# Reading a minibinder's interface with terminase

The target is a terminase, or possibly one domain of it.

Target sequence: MEVIRGNKTLSGTWGELWINGEKIFEFSKIEMKVTANREDVQLGIDVDSKITGLKGEGSYTVKKVYTRAKEILENWKKGMDVRAEVIAKLADPDAVGGQIERWACDNVWHNEIPVVNWEKGGIIEEEVSIGFTPSDLQNLDAVA

The binder is a helical miniprotein of 92 residues.

Starting sequence: SRARRELIRAAKRYLKRVKKAKSAEEVIEIAYKLLRAIRSKPLSGKMRKKLQKLKRRFVLKGMDNLGSPNYFRATRKYGKKYLRKAIKALRQ

Computed backbone of the complex, before any changes:
């Protein structure tokens, strides 16, 4: 039998995704990560590392309910890079003290937009690739 | 400055539209039109941070009220408040 641990662990079931002030009800996944760009530094026989930059990358996955790509592609064709606000919220009722976690990011851009990726007999999910500048990412609430 | 005057004019137009809005979604759309206009103008970093703080407060109030029977009314109230405060900040 599998050992179940941690009555204090948090569940993604209580996650919410908000884009431009509107909740995305069909959301199933949000990932935002910050990656350090690094260069090797030779120190005698050792190789050390130096951060040369920070890059924000992510994606969100939604069940397809409308032609999400249309507006974004139309803007790109006009040379317009319309930026979005993204807020991710986790409000697990099992969290200690009813704590919530919220991250907000301004100036989020899209790297890729799925246009056609349909499979017969299945529920269509769309994974949308996004980027951001890490200095625009702000923690609003933390679970300690 | 010219950028601030143009934004004040836009914000006043958007405020009139928010007062006539028929849904919370319409209010949000209008508020984000001002956000996009702000992004297109040469403003100081200090002014951008002030305006971003005002917009964030409006968004968070919407989050707090989603699912409430007063959602539209609250969103319109805070949308108007956001726009009025943005105009005031741009005049300073």
């Amino acid at each position: 039998m599998e050992v179940i641990r941690g009555n204090k662990t948090l569940s993604g079931t209580w996650g919410e995704l908000w884009i431009n002030g509107e909740k995305i009800f069909e959301f199933s996944k949000i990932e935002m990560k910050v990656t350090a760009n690094r260069e090797d530094v030779q120190l005698g026989i050792d190789v050390d590392s130096k951060i040369t930059g920070l890059k924000g990358e992510g994606s969100y996955t939604v069940k397809k309910v409308y032609t999400r790509a249309k507006e974004i592609l139309e803007n790109w064709k006009k040379g317009m890079d319309v930026r979005a606000e993204v807020i991710a919220k986790l409000a697990d009722p099992d969290a200690v003290g009813g704590q919530i976690e919220r991250w907000a990011c301004d100036n989020v851009w899209h790297n890729e937009i799925p246009v056609v990726n349909w499979e017969k007999g299945g529920i269509i999910e769309e994974e949308v690739s996004i980027g951001f500048t890490p200095s625009d990412l702000q923690n609003l609430d933390a679970v300690a | 400055s010219r950028a601030r005057r143009e934004l004040i004019r836009a914000a006043k137009r958007y405020l009139k539209r928010v007062k006539k809005a028929k849904s919370a979604e319409e209010v949000i759309e209008i508020a984000y039109k001002l956000l996009r206009a702000i992004r297109s103008k040469p403003l100081s970093g200090k002014m951008r941070k002030k305006l971003q703080k005002l917009k964030r407060r409006f968004v968070l109030k919407g989050m707090d009220n989603l699912g409430s029977p007063n959602y539209f009314r609250a969103t319109r109230k805070y949308g108007k408040k956001y726009l009025r405060k943005a105009i005031k900040a741009l005049r300073q």

The site on the target combines strand residues, including W18, E85, I87, A104 and L140, with loop residues such as N20 to K23, R83 and D106. Every structure here is computed, and every effect on binding comes from a prediction model's assessment of the interface rather than from measurement.

All replacements are in the binder. Each mutant is made from and compared with the parent, the best design so far.

## 1. R56→I

Q: Is the R56→I mutant predicted to be a stronger binder than the parent?

A: No, equivalent. On helix 3, R56 forms salt bridges with target E85 and D106 and a hydrogen bond with Q138. Isoleucine gives these up to pack on target L140, and neighbouring contacts rearrange. The nonpolar gains may offset the polar losses. The parent keeps R56.

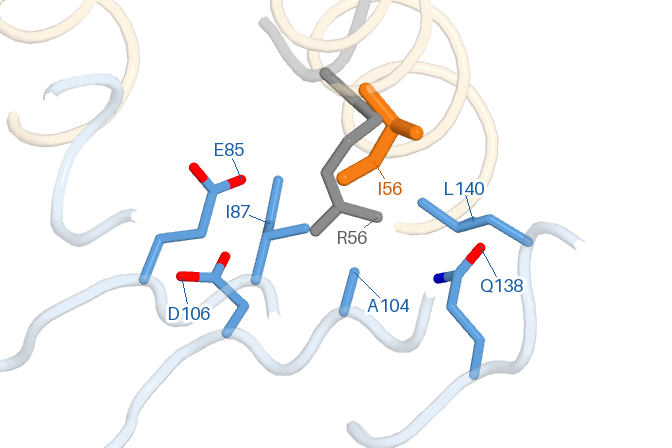
R56→I, with the old side chain gray, the new one orange, and target residues including E85, D106, Q138 and L140 blue. These views use one predicted model apiece and draw its polar contacts as dashes; the text goes by what most predictions agree on, which may be fewer bonds.

## 2. E25→Y and Q52→N

Q: Do E25→Y and Q52→N confer improved recognition of the target?

A: No, predicted recognition worsens sharply. E25 on helix 2 only grazes target E22, while Q52 on helix 3 hydrogen-bonds to target D106. The mutant cannot be placed reliably on the target. The shorter asparagine may fall short of D106, but either replacement could be responsible, and neither is kept.

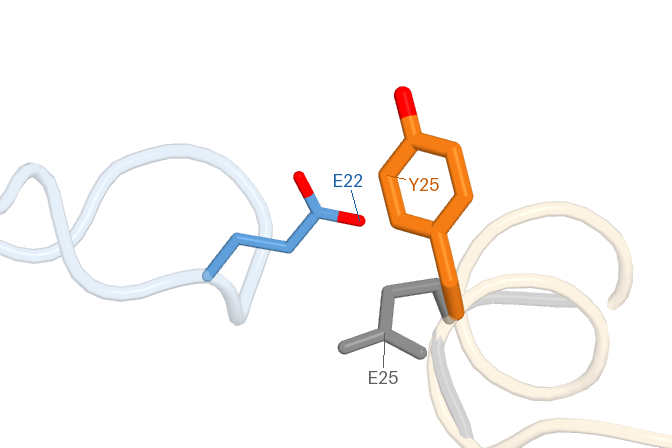
E25→Y beside target E22, overlaid on the parent's pose.

## 3. M63→R

Q: Is M63→R affinity-enhancing, affinity-reducing or neutral?

A: Strongly affinity-reducing, in the prediction. M63 on helix 3 lies against target W18, I87 and K89. With arginine, no dependable binding arrangement emerges, plausibly because a positive charge suits neither the hydrophobic patch nor the nearby lysine. Methionine stays.

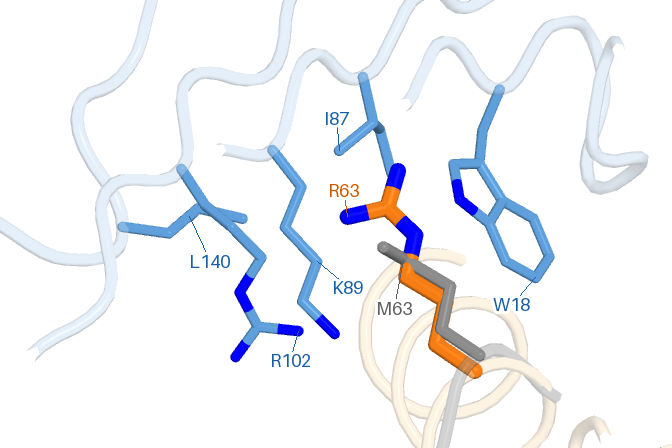
M63→R near target W18, I87 and K89, overlaid on the parent's pose.

## 4. G62→F

Q: Is the G62→F mutant a poorer binder than the parent?

A: Yes, it is predicted to be poorer. G62 on helix 3 makes only glancing contact with target W18. A phenyl ring could in principle pack against tryptophan, but the mutant's position is uncertain, so this rigid group may fit badly here. The parent is unchanged.

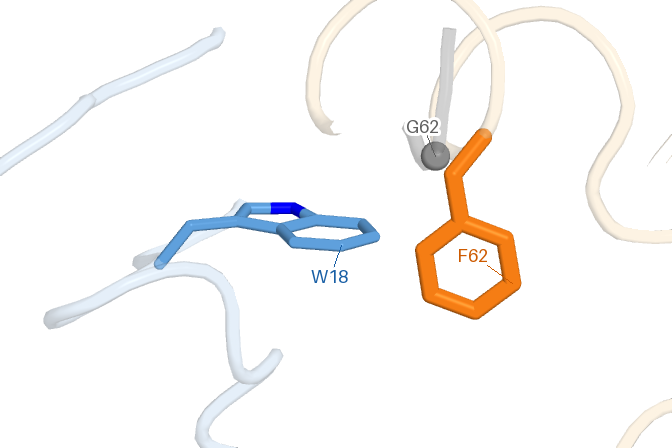
G62→F beside target W18.

## 5. K55→V

Q: The K55→V mutant and the parent bind about equally: true or false?

A: False; the mutant is expected to bind far worse. K55 on helix 3 forms salt bridges with target E85 and D106. Valine is short and uncharged, and losing those pairings probably explains why no convincing complex is found. Lysine is retained.

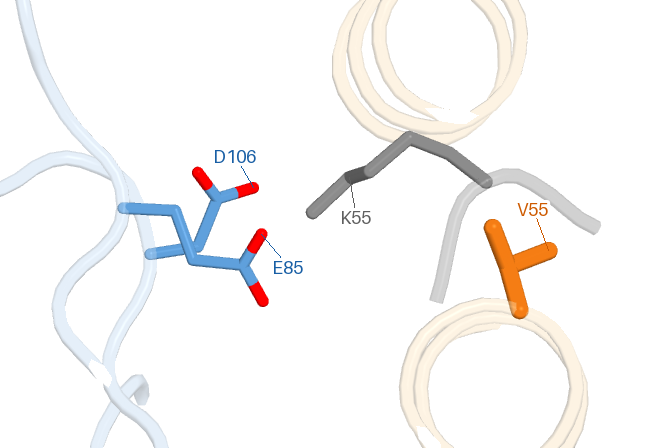
K55→V with target E85 and D106.

## 6. I28→N and M63→Q

Q: Is the combination of I28→N and M63→Q favourable or unfavourable for binding?

A: Highly unfavourable, as modelled. I28 on helix 2 rests on target G21, and M63 on target W18, I87 and K89. Both become polar amides, and the mutant has no trustworthy placement. Lost hydrophobic packing is a likely cause, though the two effects cannot be separated. Both replacements are dropped.

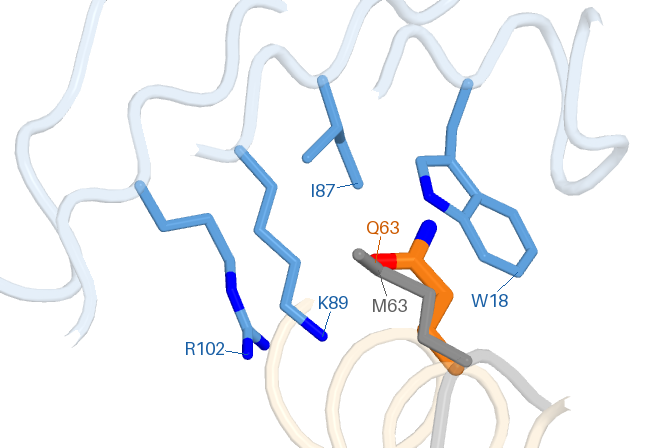
M63→Q with target W18, I87, K89 and R102.

## 7. I28→P and L66→E

Q: Is the mutant with I28→P and L66→E a stronger binder than the parent?

A: No, its predicted binding is equivalent. L66, in a binder loop, packs against target W18 and K23. Glutamate preserves that packing and adds a salt bridge to K23, but approaches the like charge of target E16. Proline loosens the contact with target G21, and binder Y32 loses its hydrogen bond to target E85. Gains and losses may cancel, and the parent stands.

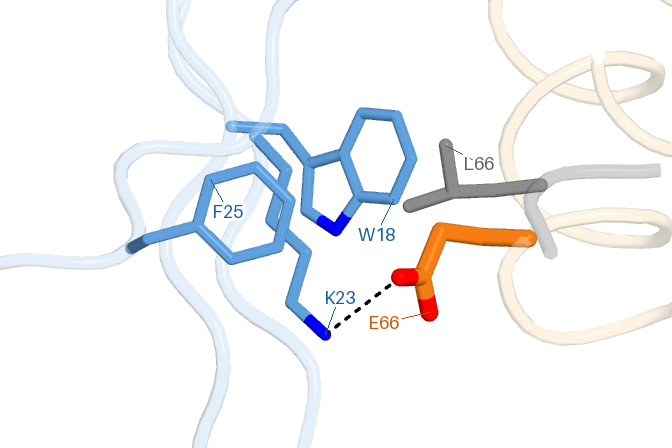
L66→E with target W18, K23 and F25.

## 8. M63→L

Q: Does M63→L improve recognition of the target?

A: No, computed recognition is far worse. Leucine is hydrophobic too, yet the mutant finds no reliable seat. This suggests that target W18, I87 and K89 call for the reach and flexibility of unbranched methionine, which the parent keeps.

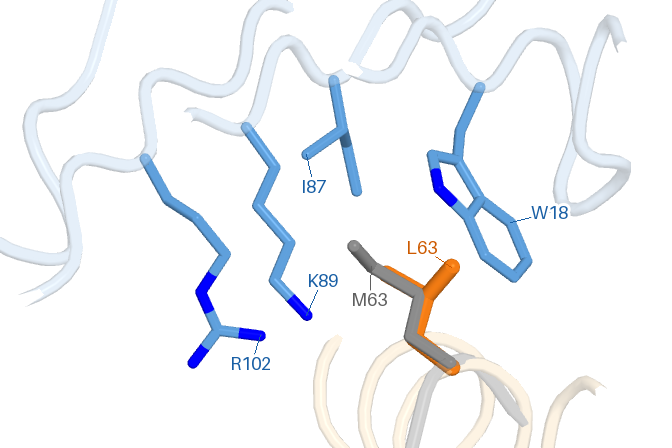
M63→L near target W18, I87 and K89, overlaid on the parent's pose.

## 9. M63→L and D64→E

Q: Together, are M63→L and D64→E affinity-enhancing, affinity-reducing or neutral?

A: They are predicted to reduce affinity greatly. D64 on helix 3 hardly reaches target R102, and lengthening it does not restore a credible complex. M63→L alone produces a large loss, so it is enough to account for this one. Neither is carried forward.

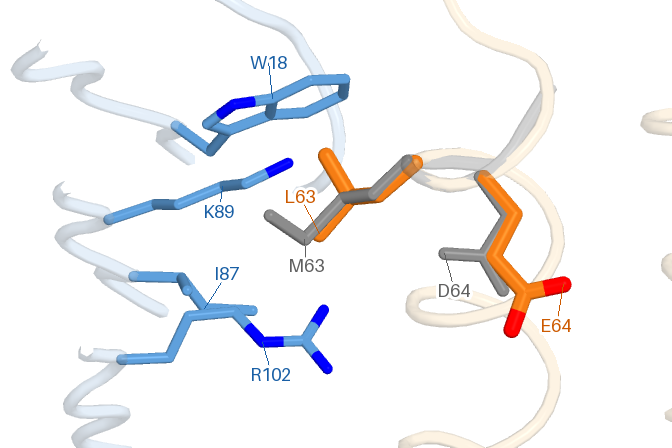
M63→L and D64→E near target W18, I87, K89 and R102, overlaid on the parent's pose.

## 10. Y32→N and L35→R

Q: Is the mutant with Y32→N and L35→R a poorer binder than the parent?

A: No, it is predicted to be a far better binder, and it becomes the parent. Both positions lie on helix 2. Y32 packs on target N20 and G21 and hydrogen-bonds to E85 and the G21 backbone. The smaller asparagine settles against N20 and bonds to its backbone.

L35 has no steady partner, whereas arginine forms a salt bridge with target E85 and hydrogen bonds with N20 and the R83 backbone. Meanwhile, binder K55 loses its bridge to target D106, and binder R56 its bridge to target E85. Removing tyrosine may make room for arginine to reach this acidic patch, but the credit belongs to the pair.

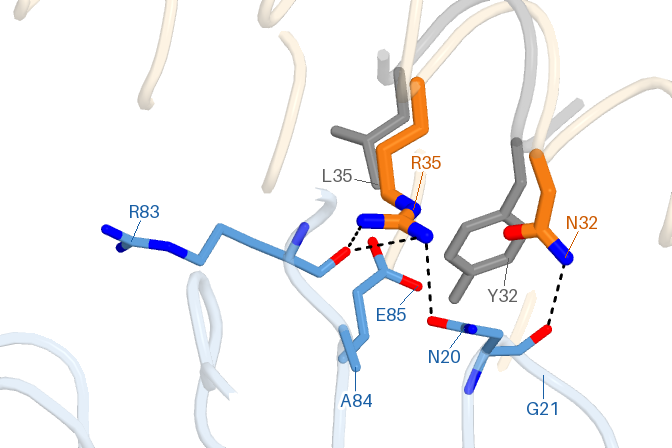
Y32→N and L35→R with target N20, G21, R83 and E85.

## 11. I28→R and Q52→K

Q: The mutant with I28→R and Q52→K binds about as well as the parent: true or false?

A: False; modelled binding is far worse. In this parent, I28 packs against target E22 and Q52 against target D106. Positive side chains look complementary to these acids, yet no well-defined complex results. The old contacts do not show why, and both replacements are discarded.

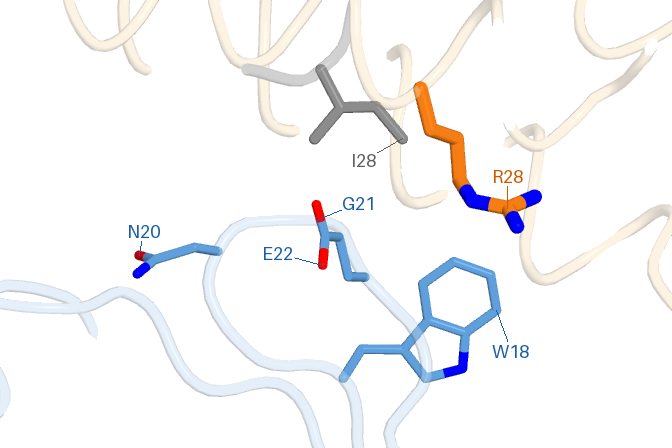
I28→R with target W18, N20, G21 and E22.

## 12. M63→F

Q: Is M63→F favourable or unfavourable for binding?

A: Very unfavourable, by prediction. M63 still lies on target W18, I87 and K89, and with phenylalanine the binder's placement becomes doubtful. As with leucine, hydrophobicity without methionine's shape appears insufficient. M63 stays.

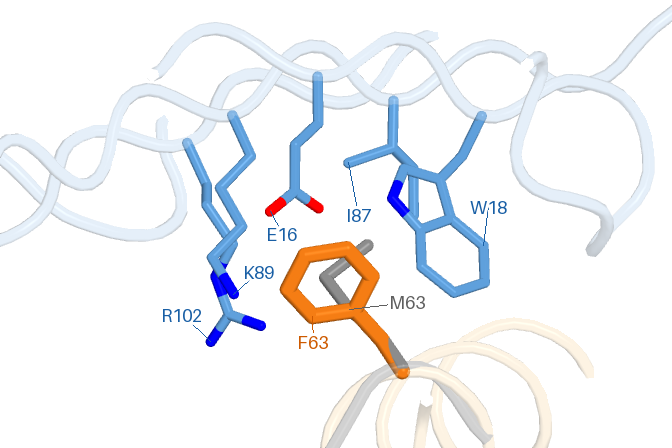
M63→F near target W18, I87 and K89, overlaid on the parent's pose.

## 13. E25→K

Q: Is the E25→K mutant a stronger binder than the parent?

A: No, it is computed to be equivalent. Reversing the charge turns a marginal contact with target E22 into a salt bridge. Such a pair may be worth little at the rim of an interface, where water competes for both charges. The parent is unchanged.

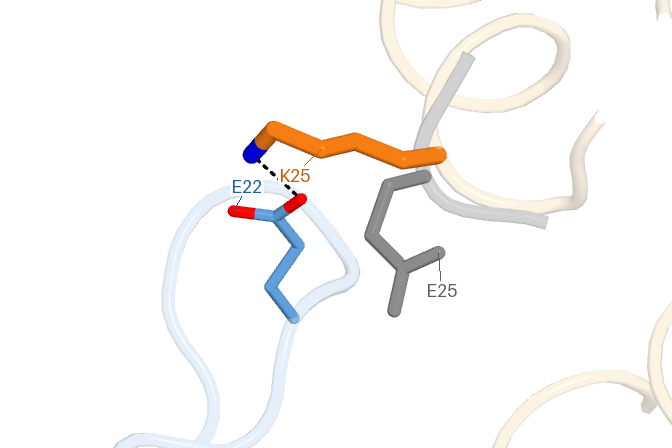
E25→K beside target E22.

## 14. N32→H and V59→I

Q: Do N32→H and V59→I confer improved recognition?

A: No, recognition is predicted to worsen greatly. N32 bonds to the backbone of target N20, and V59 on helix 3 sits against target G21. Both replacements add bulk facing this loop, and the mutant cannot be positioned with confidence. Crowding is possible, though neither change is isolated. Neither is kept.

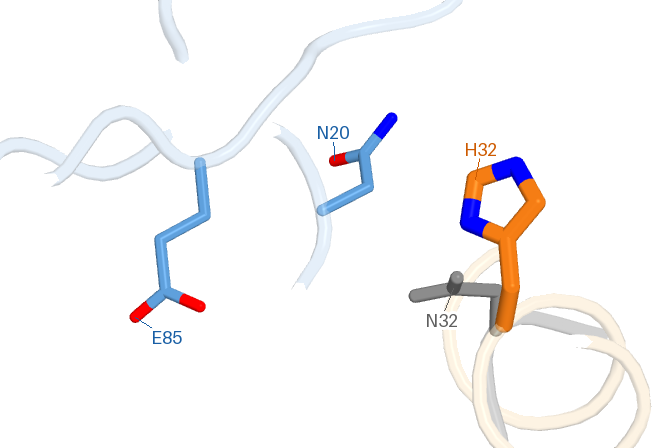
N32→H with target N20 and E85.

## 15. E25→K and G62→L

Q: Is the pairing of E25→K and G62→L affinity-enhancing, affinity-reducing or neutral?

A: Affinity-enhancing, as predicted by the model, and both enter the parent. K25 again bridges to target E22. L62 brushes target G21 as well as W18, and binder V59 gains packing on target I87.

Because E25→K alone is neutral in the same parent, the gain appears to need leucine, although its light contacts explain little. It may subtly reseat helix 3 in a way that the larger, rigid phenylalanine does not in the starting design.

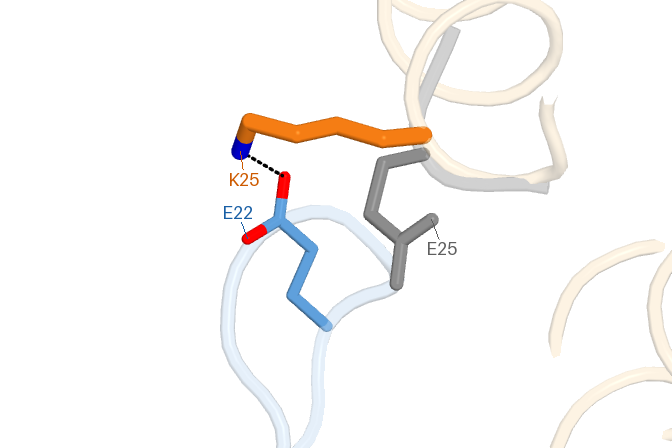
E25→K with target E22.

## 16. R35→S and R56→K

Q: Is the mutant with R35→S and R56→K a poorer binder than the parent?

A: Yes, it is expected to be much poorer. R35 engages target N20, R83 and E85, while R56 contacts target A104, D106 and Q138. Serine lacks arginine's reach and charge, and lysine keeps the charge with less hydrogen-bonding capacity. Either change could explain the absence of a reliable complex. The parent stands.

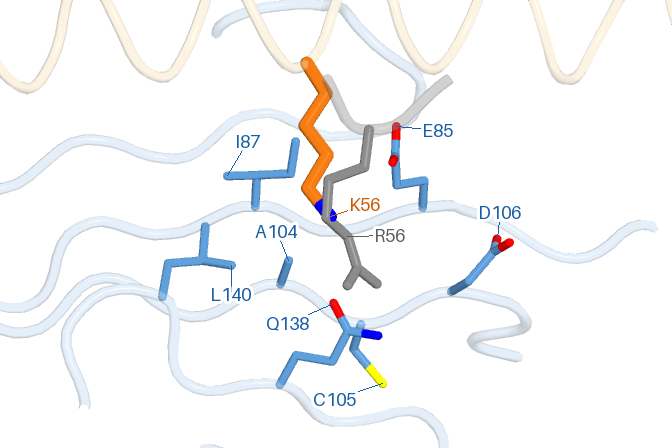
R56→K with target residues including A104, D106 and Q138.

## 17. R35→G and R56→K

Q: With R35→G and R56→K, binding is about equal to the parent's: true or false?

A: False; predicted binding is far worse. Glycine removes the side chain that reaches target N20, R83 and E85, and the binding arrangement is again uncertain. This fits an important role for R35, but R56→K accompanies both of its replacements and may share the blame. This mutant is also set aside.

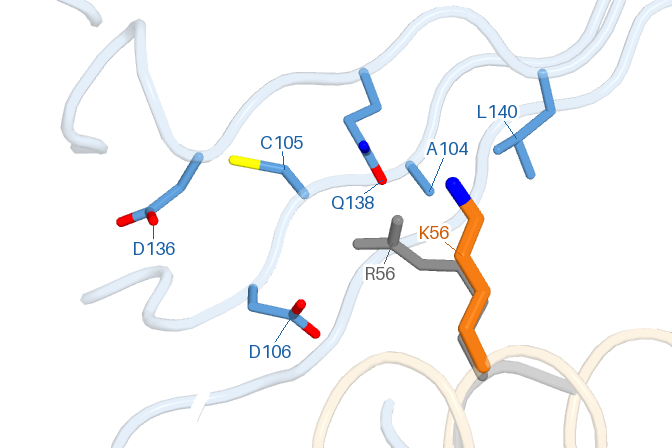
R56→K near target A104, D106 and Q138, overlaid on the parent's pose.

## 18. R56→I

Q: In the present parent, is R56→I favourable or unfavourable for binding?

A: Favourable in the prediction, and it is carried forward. Isoleucine gives up the salt bridge to target D106 and the hydrogen bond to Q138, keeps the packing on A104 and adds L140. Binder R35 now pairs with target D106, and binder L60 gains contact with target R102, while M63 loses touch with target K89.

The same replacement is neutral in the starting design. With R35 available to serve the acidic patch, position 56 may be freer to supply hydrophobic packing.

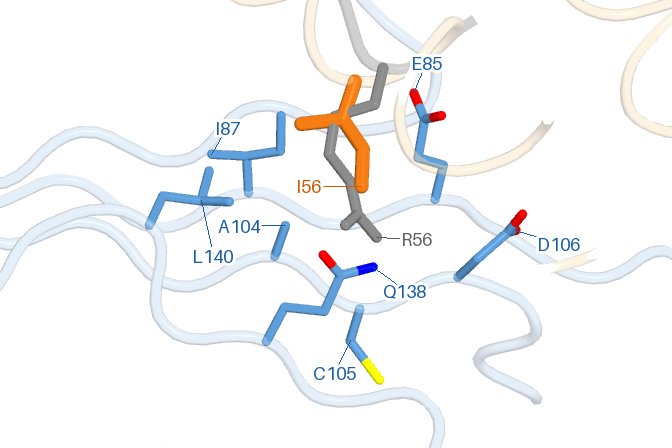
R56→I with target residues including A104, D106, Q138 and L140.

## 19. R39→F and K53→L

Q: Is the mutant with R39→F and K53→L a stronger binder than the parent?

A: No, modelled binding is equivalent. R39 on helix 2 packs against target R83 despite their like charges, and hydrogen-bonds to target N107. Phenylalanine packs on both, removing the repulsion along with the bond, perhaps an even trade. Position 53 on helix 3 only skims target Q138 with either side chain. Neither replacement is adopted.

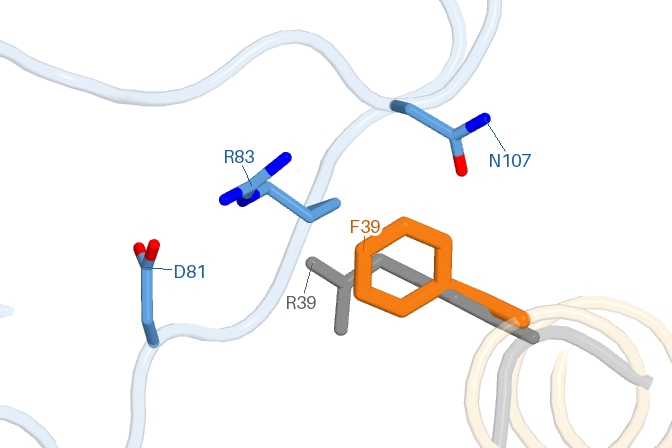
R39→F with target D81, R83 and N107.

## What this target wants from a binder

The best design overall is mutant 18, which carries E25→K, Y32→N, L35→R, R56→I and G62→L. It is predicted to bind far better than the start, with a confidently modelled interface.

Final sequence: SRARRELIRAAKRYLKRVKKAKSAKEVIEIANKLRRAIRSKPLSGKMRKKLQKLKIRFVLKLMDNLGSPNYFRATRKYGKKYLRKAIKALRQ

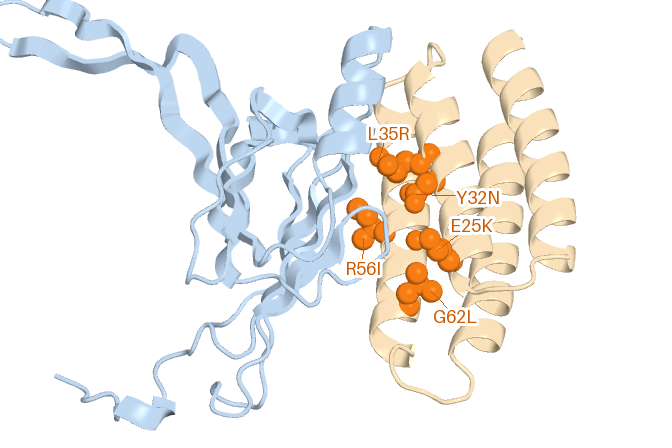
The final complex, with the target pale blue, the binder pale orange, and side chains that differ from the start as orange spheres.

The predictions favour long, positive side chains at binder positions 35 and 55, facing target E85 and D106. Alongside R35, they favour a small amide at position 32 that bonds to the backbone of target N20.

They also favour a nonpolar face on helix 3, where I56, V59, L60 and M63 cover target A104, L140, I87 and W18. Methionine outranks every alternative tried at 63, while isoleucine at 56 helps only in the later parent, which has R35. Leucine at 62 helps in company with K25. Binder I28 and L66 add packing around the target's G21 to K23 loop, though both tolerate some change.

The predictions argue against replacing M63, exchanging K55 for a short nonpolar residue, placing phenylalanine at 62, enlarging N32 and V59 together, or shortening R35 along with R56→K. They also caution against choosing by charge alone, since a new salt bridge at the rim can leave predicted binding where it was.